Designing a minibinder for adenosylcobinamide kinase

The target is adenosylcobinamide kinase from Bacillaceae.

Target sequence: MHFILGGAFNGKHEWVKKEYDHLTWYSAYKKDSLPEKLPGDKVIAIEGIERWIREYILENEQIDAVCERFQKRIDTWMEWEQETNGTVVVIGTEVGKGIVPMNEQDRSFRDACGYIYQYLTEKAAIVDQIWYGIPQRLKEELT

Starting binder sequence: QTFKEELEEYMKAHKELEKLAKKAAKEGNKELMEKLKDLDQIMFSRIYPYYMKKELDEFFENN

All structures and binding outcomes here are computer predictions rather than measurements.

Problem. The binder's Glu18 (helix 1) rests on target Tyr132, and its Lys37 (helix 2) touches target Trp131 and hydrogen-bonds to Gln129 and Gln136. Is the E18S, K37S mutant predicted to bind more strongly?

Solution. No, it appears comparable, and the starting design remains the current lead. Both serines touch target Tyr132. The lysine's hydrogen bonds disappear, which suggests they contribute little.

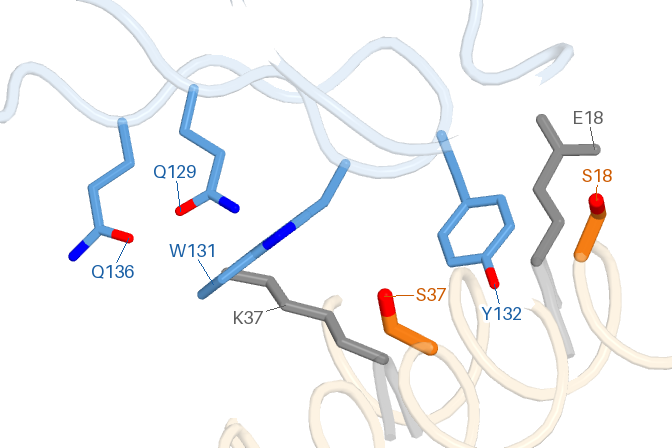
K37S and E18S near target Gln129, Trp131, Tyr132 and Gln136, with old side chains gray, new ones orange and target residues blue. These views use one predicted model apiece and draw its polar contacts as dashes; the text follows the consensus of the predictions, so the two can differ.

Problem. Binder Asp40 (helix 2) touches target Trp131 and hydrogen-bonds to Tyr132, while the binder's terminal Asn63 has no stable contact. Does the D40E, N63S mutant gain or lose affinity?

Solution. It gains predicted affinity and becomes the current lead. Glu40 hydrogen-bonds to target Asn10 and Trp131, probably thanks to its longer reach. Ser63 hydrogen-bonds to target Tyr29 and, through its backbone, to Phe9 and Lys12. Either change could explain the gain.

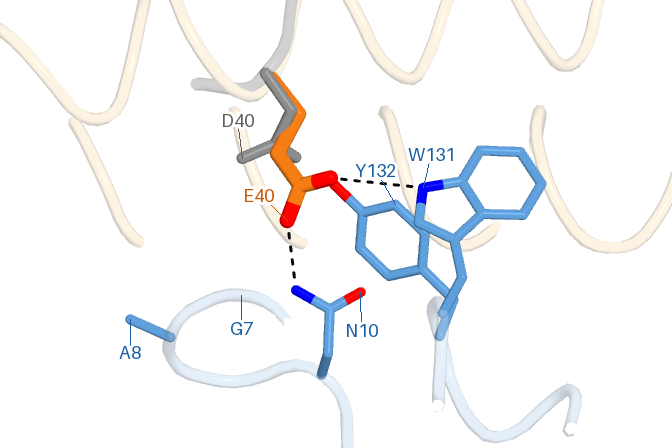
D40E beside target Asn10, Trp131 and Tyr132.

Problem. Binder Tyr51 (helix 2) lies against target Val95 and hydrogen-bonds to Tyr29, Glu50 and Thr93. Binder Lys37 touches target Trp131, and Ser63 holds the binder's tail against target Phe9. Is this binder improved by K37R, Y51D and S63K?

Solution. It appears not; predicted binding worsens greatly, and no reliable bound structure emerges. One possible cause is that Asp51 replaces a large ring with a negative charge near target Glu50.

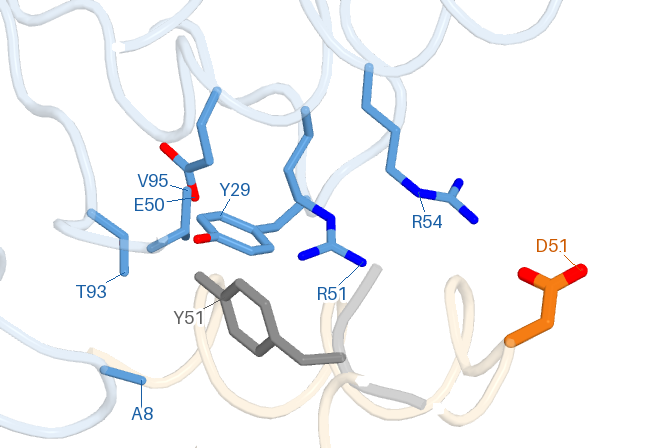
Y51D, laid onto the earlier design's pose, near target Tyr29, Glu50 and Val95.

Problem. In binder helix 3, Glu55 has no lasting contact and Phe60 leans on target Phe9. Briefly: what do E55M and F60L do to binding?

Solution. They are predicted to impair it. Met55 finds no partner, while Leu60 touches target Phe9 and Tyr29. The cost may lie elsewhere, as binder Tyr51 and Ser63 lose hydrogen bonds to target Glu50 and Lys12, respectively.

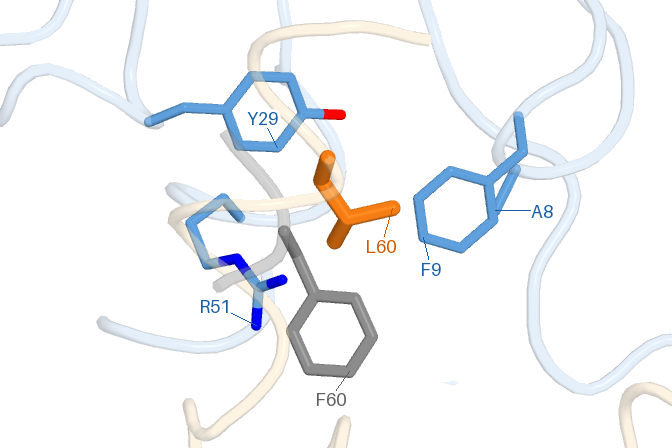
F60L beside target Phe9 and Tyr29.

Problem. In binder helix 1, Leu17 contacts target Tyr132 and Lys22 grazes Tyr132 and Ile134. In helix 2, Tyr48 meets target Val95. Is the L17W, K22Y, Y48H mutant predicted to bind more strongly?

Solution. No, it appears to bind far more weakly and cannot be placed with confidence. The added rings may crowd target Tyr132, or histidine may cover Val95 poorly, but there are no contacts to check.

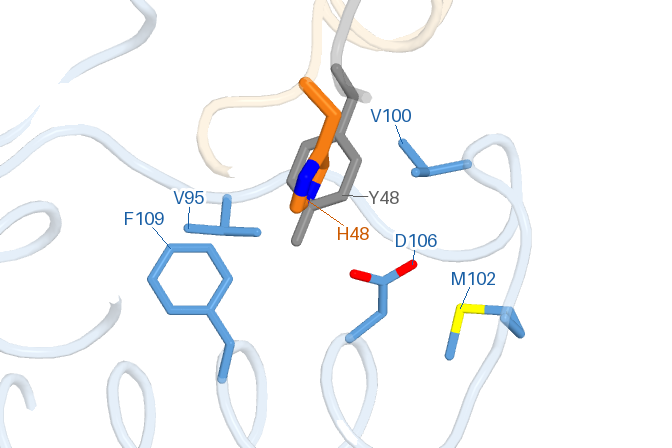
Y48H near target Val95, Asp106 and Phe109.

Problem. In binder helix 2, Leu36 sits against target Trp131, and Glu40 hydrogen-bonds to target Asn10 and Trp131. Explain whether L36R with E40L gains or loses affinity compared with the current lead.

Solution. It loses a great deal of predicted affinity, and its placement is uncertain. Leucine cannot make the glutamate's hydrogen bonds, and arginine brings charge to a nonpolar contact, so both changes may hurt.

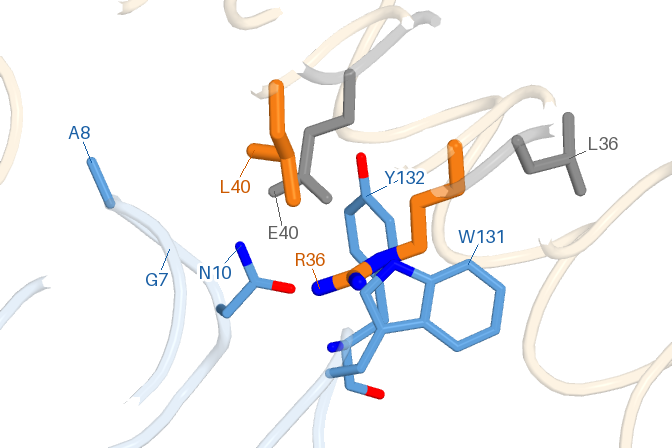
E40L and L36R, laid onto the earlier design's pose, near target Asn10, Trp131 and Tyr132.

Problem. Binder Glu40 links target Asn10 and Trp131, and binder Phe60 touches target Phe9. Is this binder improved by E40D and F60L?

Solution. It appears not; modelled binding worsens. Asp40 hydrogen-bonds to target Tyr132 instead, and Leu60 meets target Tyr29 and Arg51. Binder Ala21, Met33 and Leu36 all lose target Trp131, suggesting that the longer glutamate helps seat that ring, although F60L may share the blame.

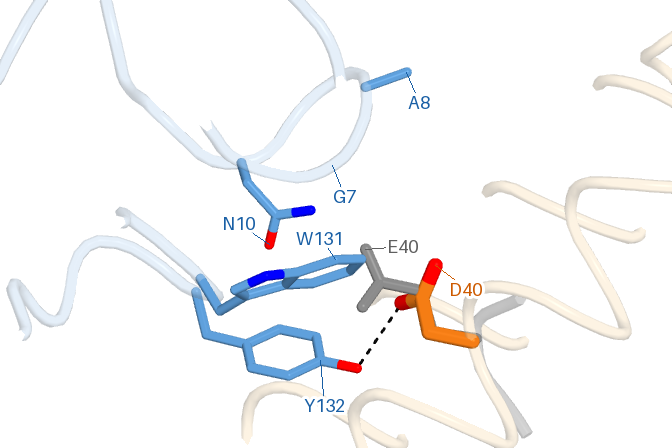
E40D beside target Asn10, Trp131 and Tyr132.

Problem. Binder Met11 (helix 1) contacts target Phe9, and binder Leu36 contacts target Trp131. Briefly: how do M11E and L36I affect binding?

Solution. They impair it in the prediction. Glu11 makes no stable contact, Ile36 shifts to target Tyr132, and binder Ala21 and Met33 again lose Trp131. A charged side chain probably suits the Phe9 ring poorly, and isoleucine's branching may fit less well than leucine's.

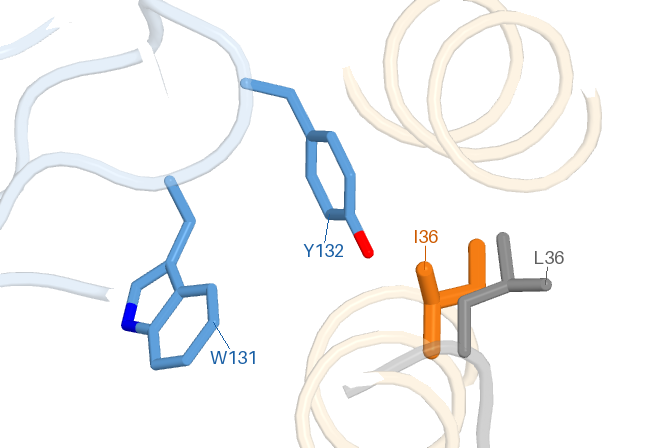
L36I beside target Trp131 and Tyr132.

Problem. Binder Leu17 and Glu40 both touch target Tyr132, with Glu40 also bonding to target Asn10 and Trp131. Binder Met52 (helix 2) lies against target Arg54 and Phe109. Is the L17F, E40R, M52G mutant predicted to bind more strongly?

Solution. No, it appears much weaker, with no dependable bound arrangement. Arg40 reverses a charge at a hydrogen-bonding site, while Gly52 removes packing and may loosen the helix. The three effects cannot be separated.

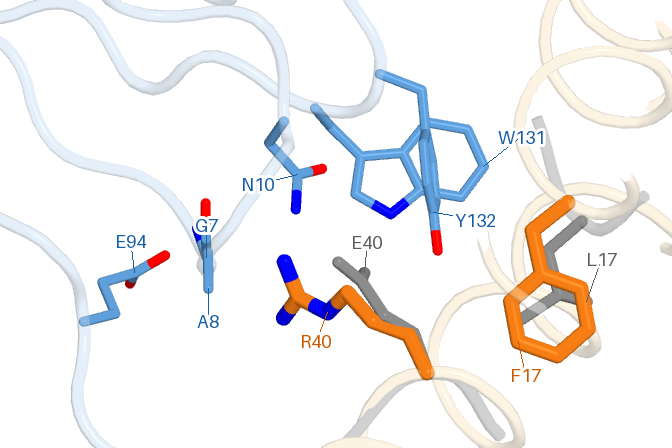
E40R and L17F near target Asn10, Trp131 and Tyr132.

Problem. Binder Tyr51 hydrogen-bonds to target Tyr29, Glu50 and Thr93, and binder Phe60 rests on target Phe9. Explain whether the Y51F, F60L mutant gains or loses affinity.

Solution. It gains predicted affinity and becomes the current lead. Phe51 nestles among target Glu50, Arg54, Val95 and Phe109, while Leu60 touches target Phe9 and Tyr29. Since F60L also occurs in two weaker mutants, Y51F is the likelier source of the gain. This site seems to reward nonpolar packing over the hydroxyl's hydrogen bonds.

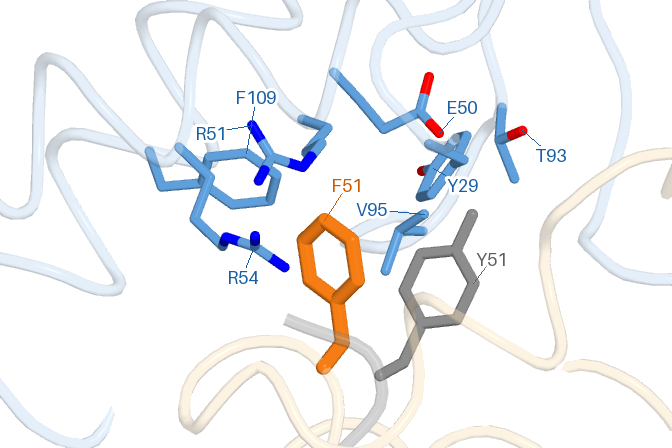
Y51F among target Glu50, Arg54, Val95 and Phe109.

Problem. Binder Lys37 lies along target Trp131, and binder Met52 contacts target Arg54 and Phe109. Is this binder improved by K37V and M52L?

Solution. It appears not; predicted binding worsens sharply. Both new residues keep those partners, and Leu52 adds target Asp106, so their own contacts do not explain the drop. Binder Ala21 and Leu36 lose target Trp131, perhaps because valine, branched close to the backbone, disturbs helix 2.

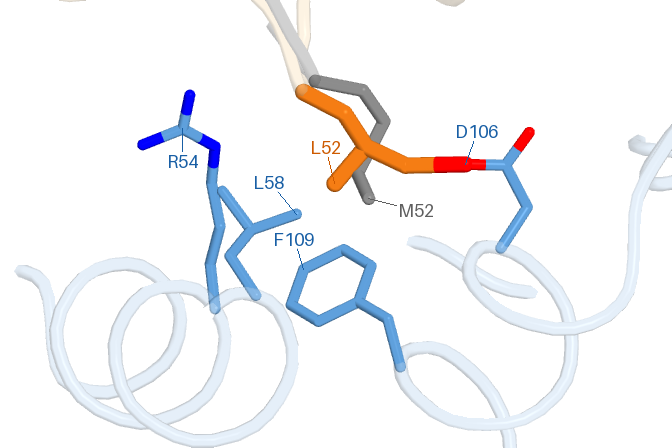
M52L beside target Arg54, Asp106 and Phe109.

Problem. Binder Ala25 (helix 1) brushes target Ile134, Gln41 (helix 2) contacts target Lys97, and Asn62 (tail) contacts target His13. Briefly: what do A25L, Q41E and N62T do to binding?

Solution. They are predicted to impair it severely. Leu25 reaches Ile134, Glu41 touches Lys97 without forming a salt bridge, and Thr62 lets go of His13. Binder Phe51 also loses target Arg54. These losses may matter, but no single change can be blamed.

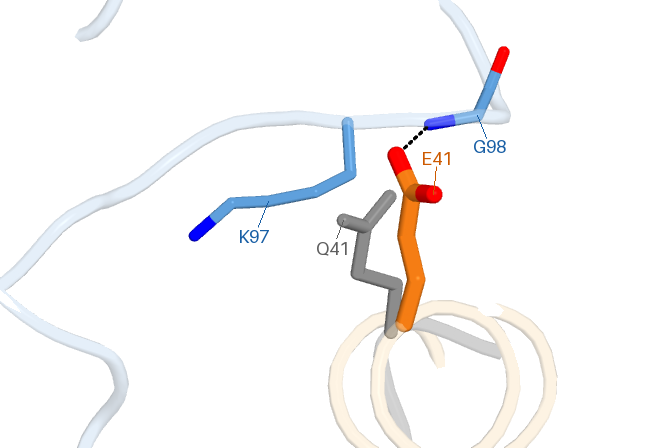
Q41E beside target Lys97 and Gly98.

Problem. Binder Ala21 (helix 1) fits against target Trp131 and Tyr132. In the binder's tail, Glu61 touches target Tyr29 and forms a salt bridge with Lys30. Is the A21G, E61A mutant predicted to bind more strongly?

Solution. No, it appears to bind far more weakly. Gly21 only skims target Trp131 and Ile134, Ala61 keeps just Tyr29, and binder His14 moves its hydrogen bond from the backbone of target Phe9 to Ala8. Glycine plausibly costs both a snug methyl group and helix stability, though its effect is not isolated.

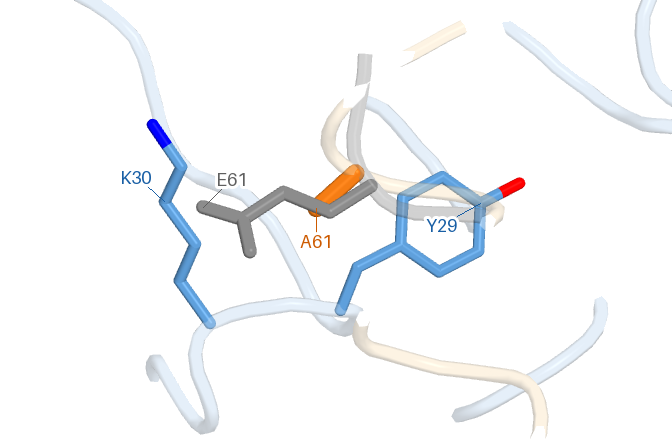
E61A beside target Tyr29 and Lys30.

Problem. Binder Phe51 sits among target Glu50, Arg54, Val95 and Phe109, and binder Phe59 (helix 3) touches target Phe9. Does the F51M, F59M mutant gain or lose affinity?

Solution. It loses much of its predicted affinity. Met59 still touches Phe9, but Met51 makes only a backbone hydrogen bond to target Arg51. A flexible chain apparently fills this site less well than a flat ring.

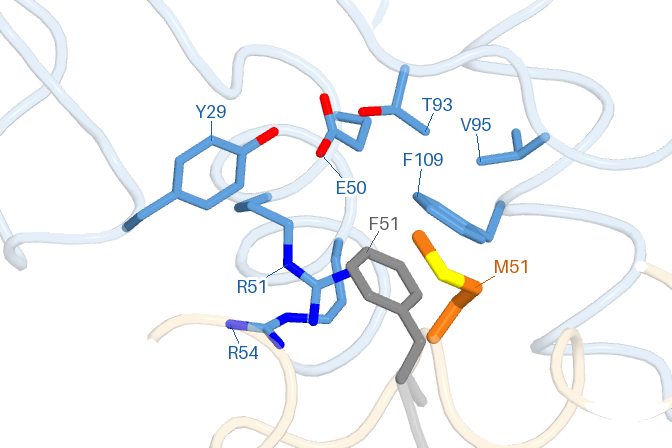
F51M among target Glu50, Arg51, Val95 and Phe109.

Problem. Binder Phe51 and Met52 both press against target Arg54 and Phe109. Is this binder improved by F51Y and M52I?

Solution. It appears not; computed binding is far worse. Tyr51 hydrogen-bonds to target Glu50 and touches Val95 but leaves Arg54 and Phe109, which Ile52 retains. This fits a preference for phenylalanine at 51, although isoleucine's branching may add to the cost.

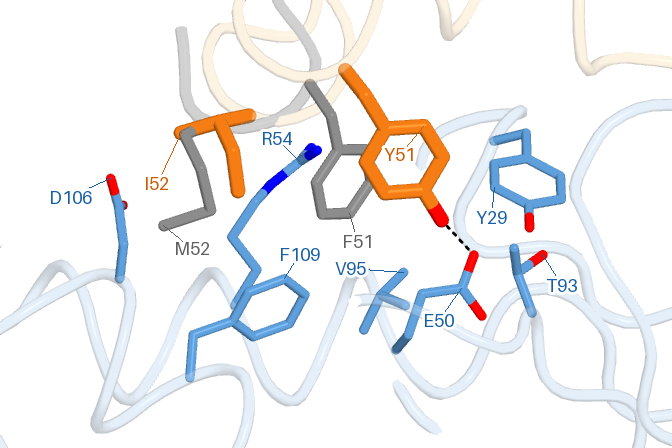
F51Y and M52I near target Glu50, Arg54, Val95 and Phe109.

Problem. Binder Leu7 (helix 1) has no stable contact in the current lead. Binder Lys54, in a loop, touches target Arg54 and forms a salt bridge with target Glu55, while binder Glu61 forms one with target Lys30. Briefly: how do L7F, K54G and E61A affect binding?

Solution. They are predicted to improve it, and this mutant becomes the current lead. Phe7 reaches target Phe9, Gly54 hardly contacts Arg54, and Ala61 rests on Lys30. The added ring contact may help, as may glycine's flexibility in a loop. Both salt bridges seem dispensable here, which points toward A21G as the earlier culprit.

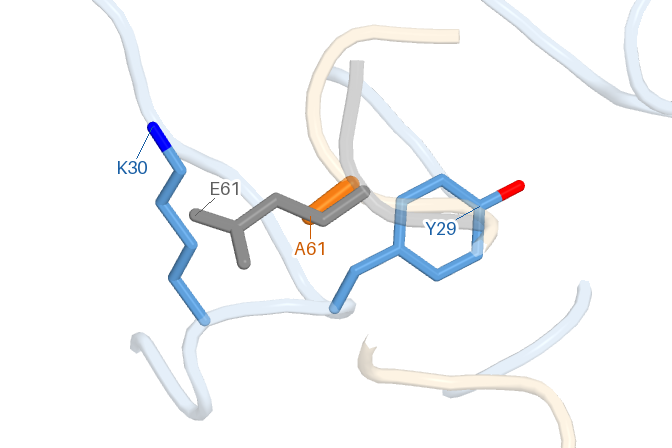
E61A near target Tyr29 and Lys30.

Problem. In binder helix 1, Tyr10 contacts target Phe9 and Ala25 grazes target Ile134. Is the Y10F, A25H mutant predicted to bind more strongly?

Solution. No, it appears comparable, and the current lead stays. Phe10 keeps the Phe9 contact, suggesting the hydroxyl is unnecessary. His25 meets Ile134 without evident benefit.

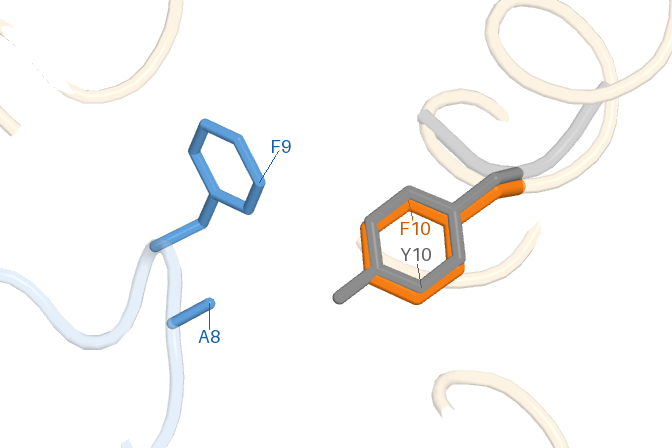
Y10F beside target Ala8 and Phe9.

Problem. Binder Ala13 (helix 1) has no lasting contact, and binder Met52 touches target Arg54 and Phe109. Explain whether the A13I, M52L mutant gains or loses affinity.

Solution. Neither; predicted affinity is conserved, and the changes are not kept. Ile13 stays off the target, while Leu52 retains both partners. Leucine therefore seems tolerable here, making K37V the likelier cause of the earlier drop, although the lead has since changed.

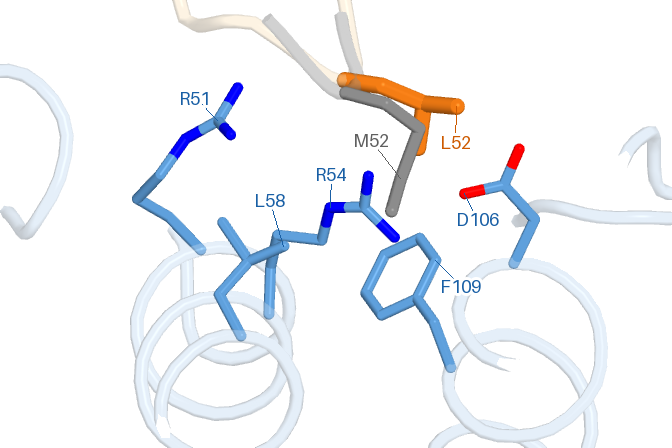
M52L near target Arg51, Arg54 and Phe109.

The best design carries L7F, D40E, Y51F, K54G, F60L, E61A and N63S. It is predicted to bind far better than the start, with a confidently modelled interface.

Final sequence: QTFKEEFEEYMKAHKELEKLAKKAAKEGNKELMEKLKDLEQIMFSRIYPYFMKGELDEFLANS

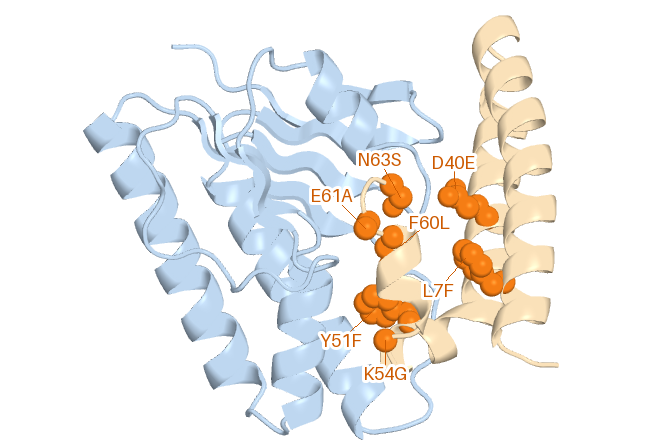
The final complex, with the target pale blue, the binder pale orange and side chains that differ from the start as orange spheres.

The predictions favor a binder that covers three nonpolar patches, though every mutant combines changes, so individual preferences are inferred. Target Phe9 is surrounded by aromatic or other hydrophobic side chains at binder positions 7, 10, 11, 59 and 60, with binder His14 hydrogen-bonding to its backbone. Target Trp131 and Tyr132 suit alanine at binder position 21, leucine at 17 and 36, and a glutamate at 40 long enough to reach target Asn10. The patch around target Val95 and Phe109 suits tyrosine at binder position 48, phenylalanine at 51 and methionine or leucine at 52. Nearby, binder Asp57 pairs with target Arg51 and Arg54, and binder Ser63 ties down the tail through backbone hydrogen bonds.

The predictions disfavor mutants that put charge at binder positions 11, 36 or 51, replace Glu40, or place glycine at helical contacts. They also disfavor those with isoleucine at 36 or 52 or valine at 37. Overall, they reward close packing on these patches more consistently than polar contacts at the rim.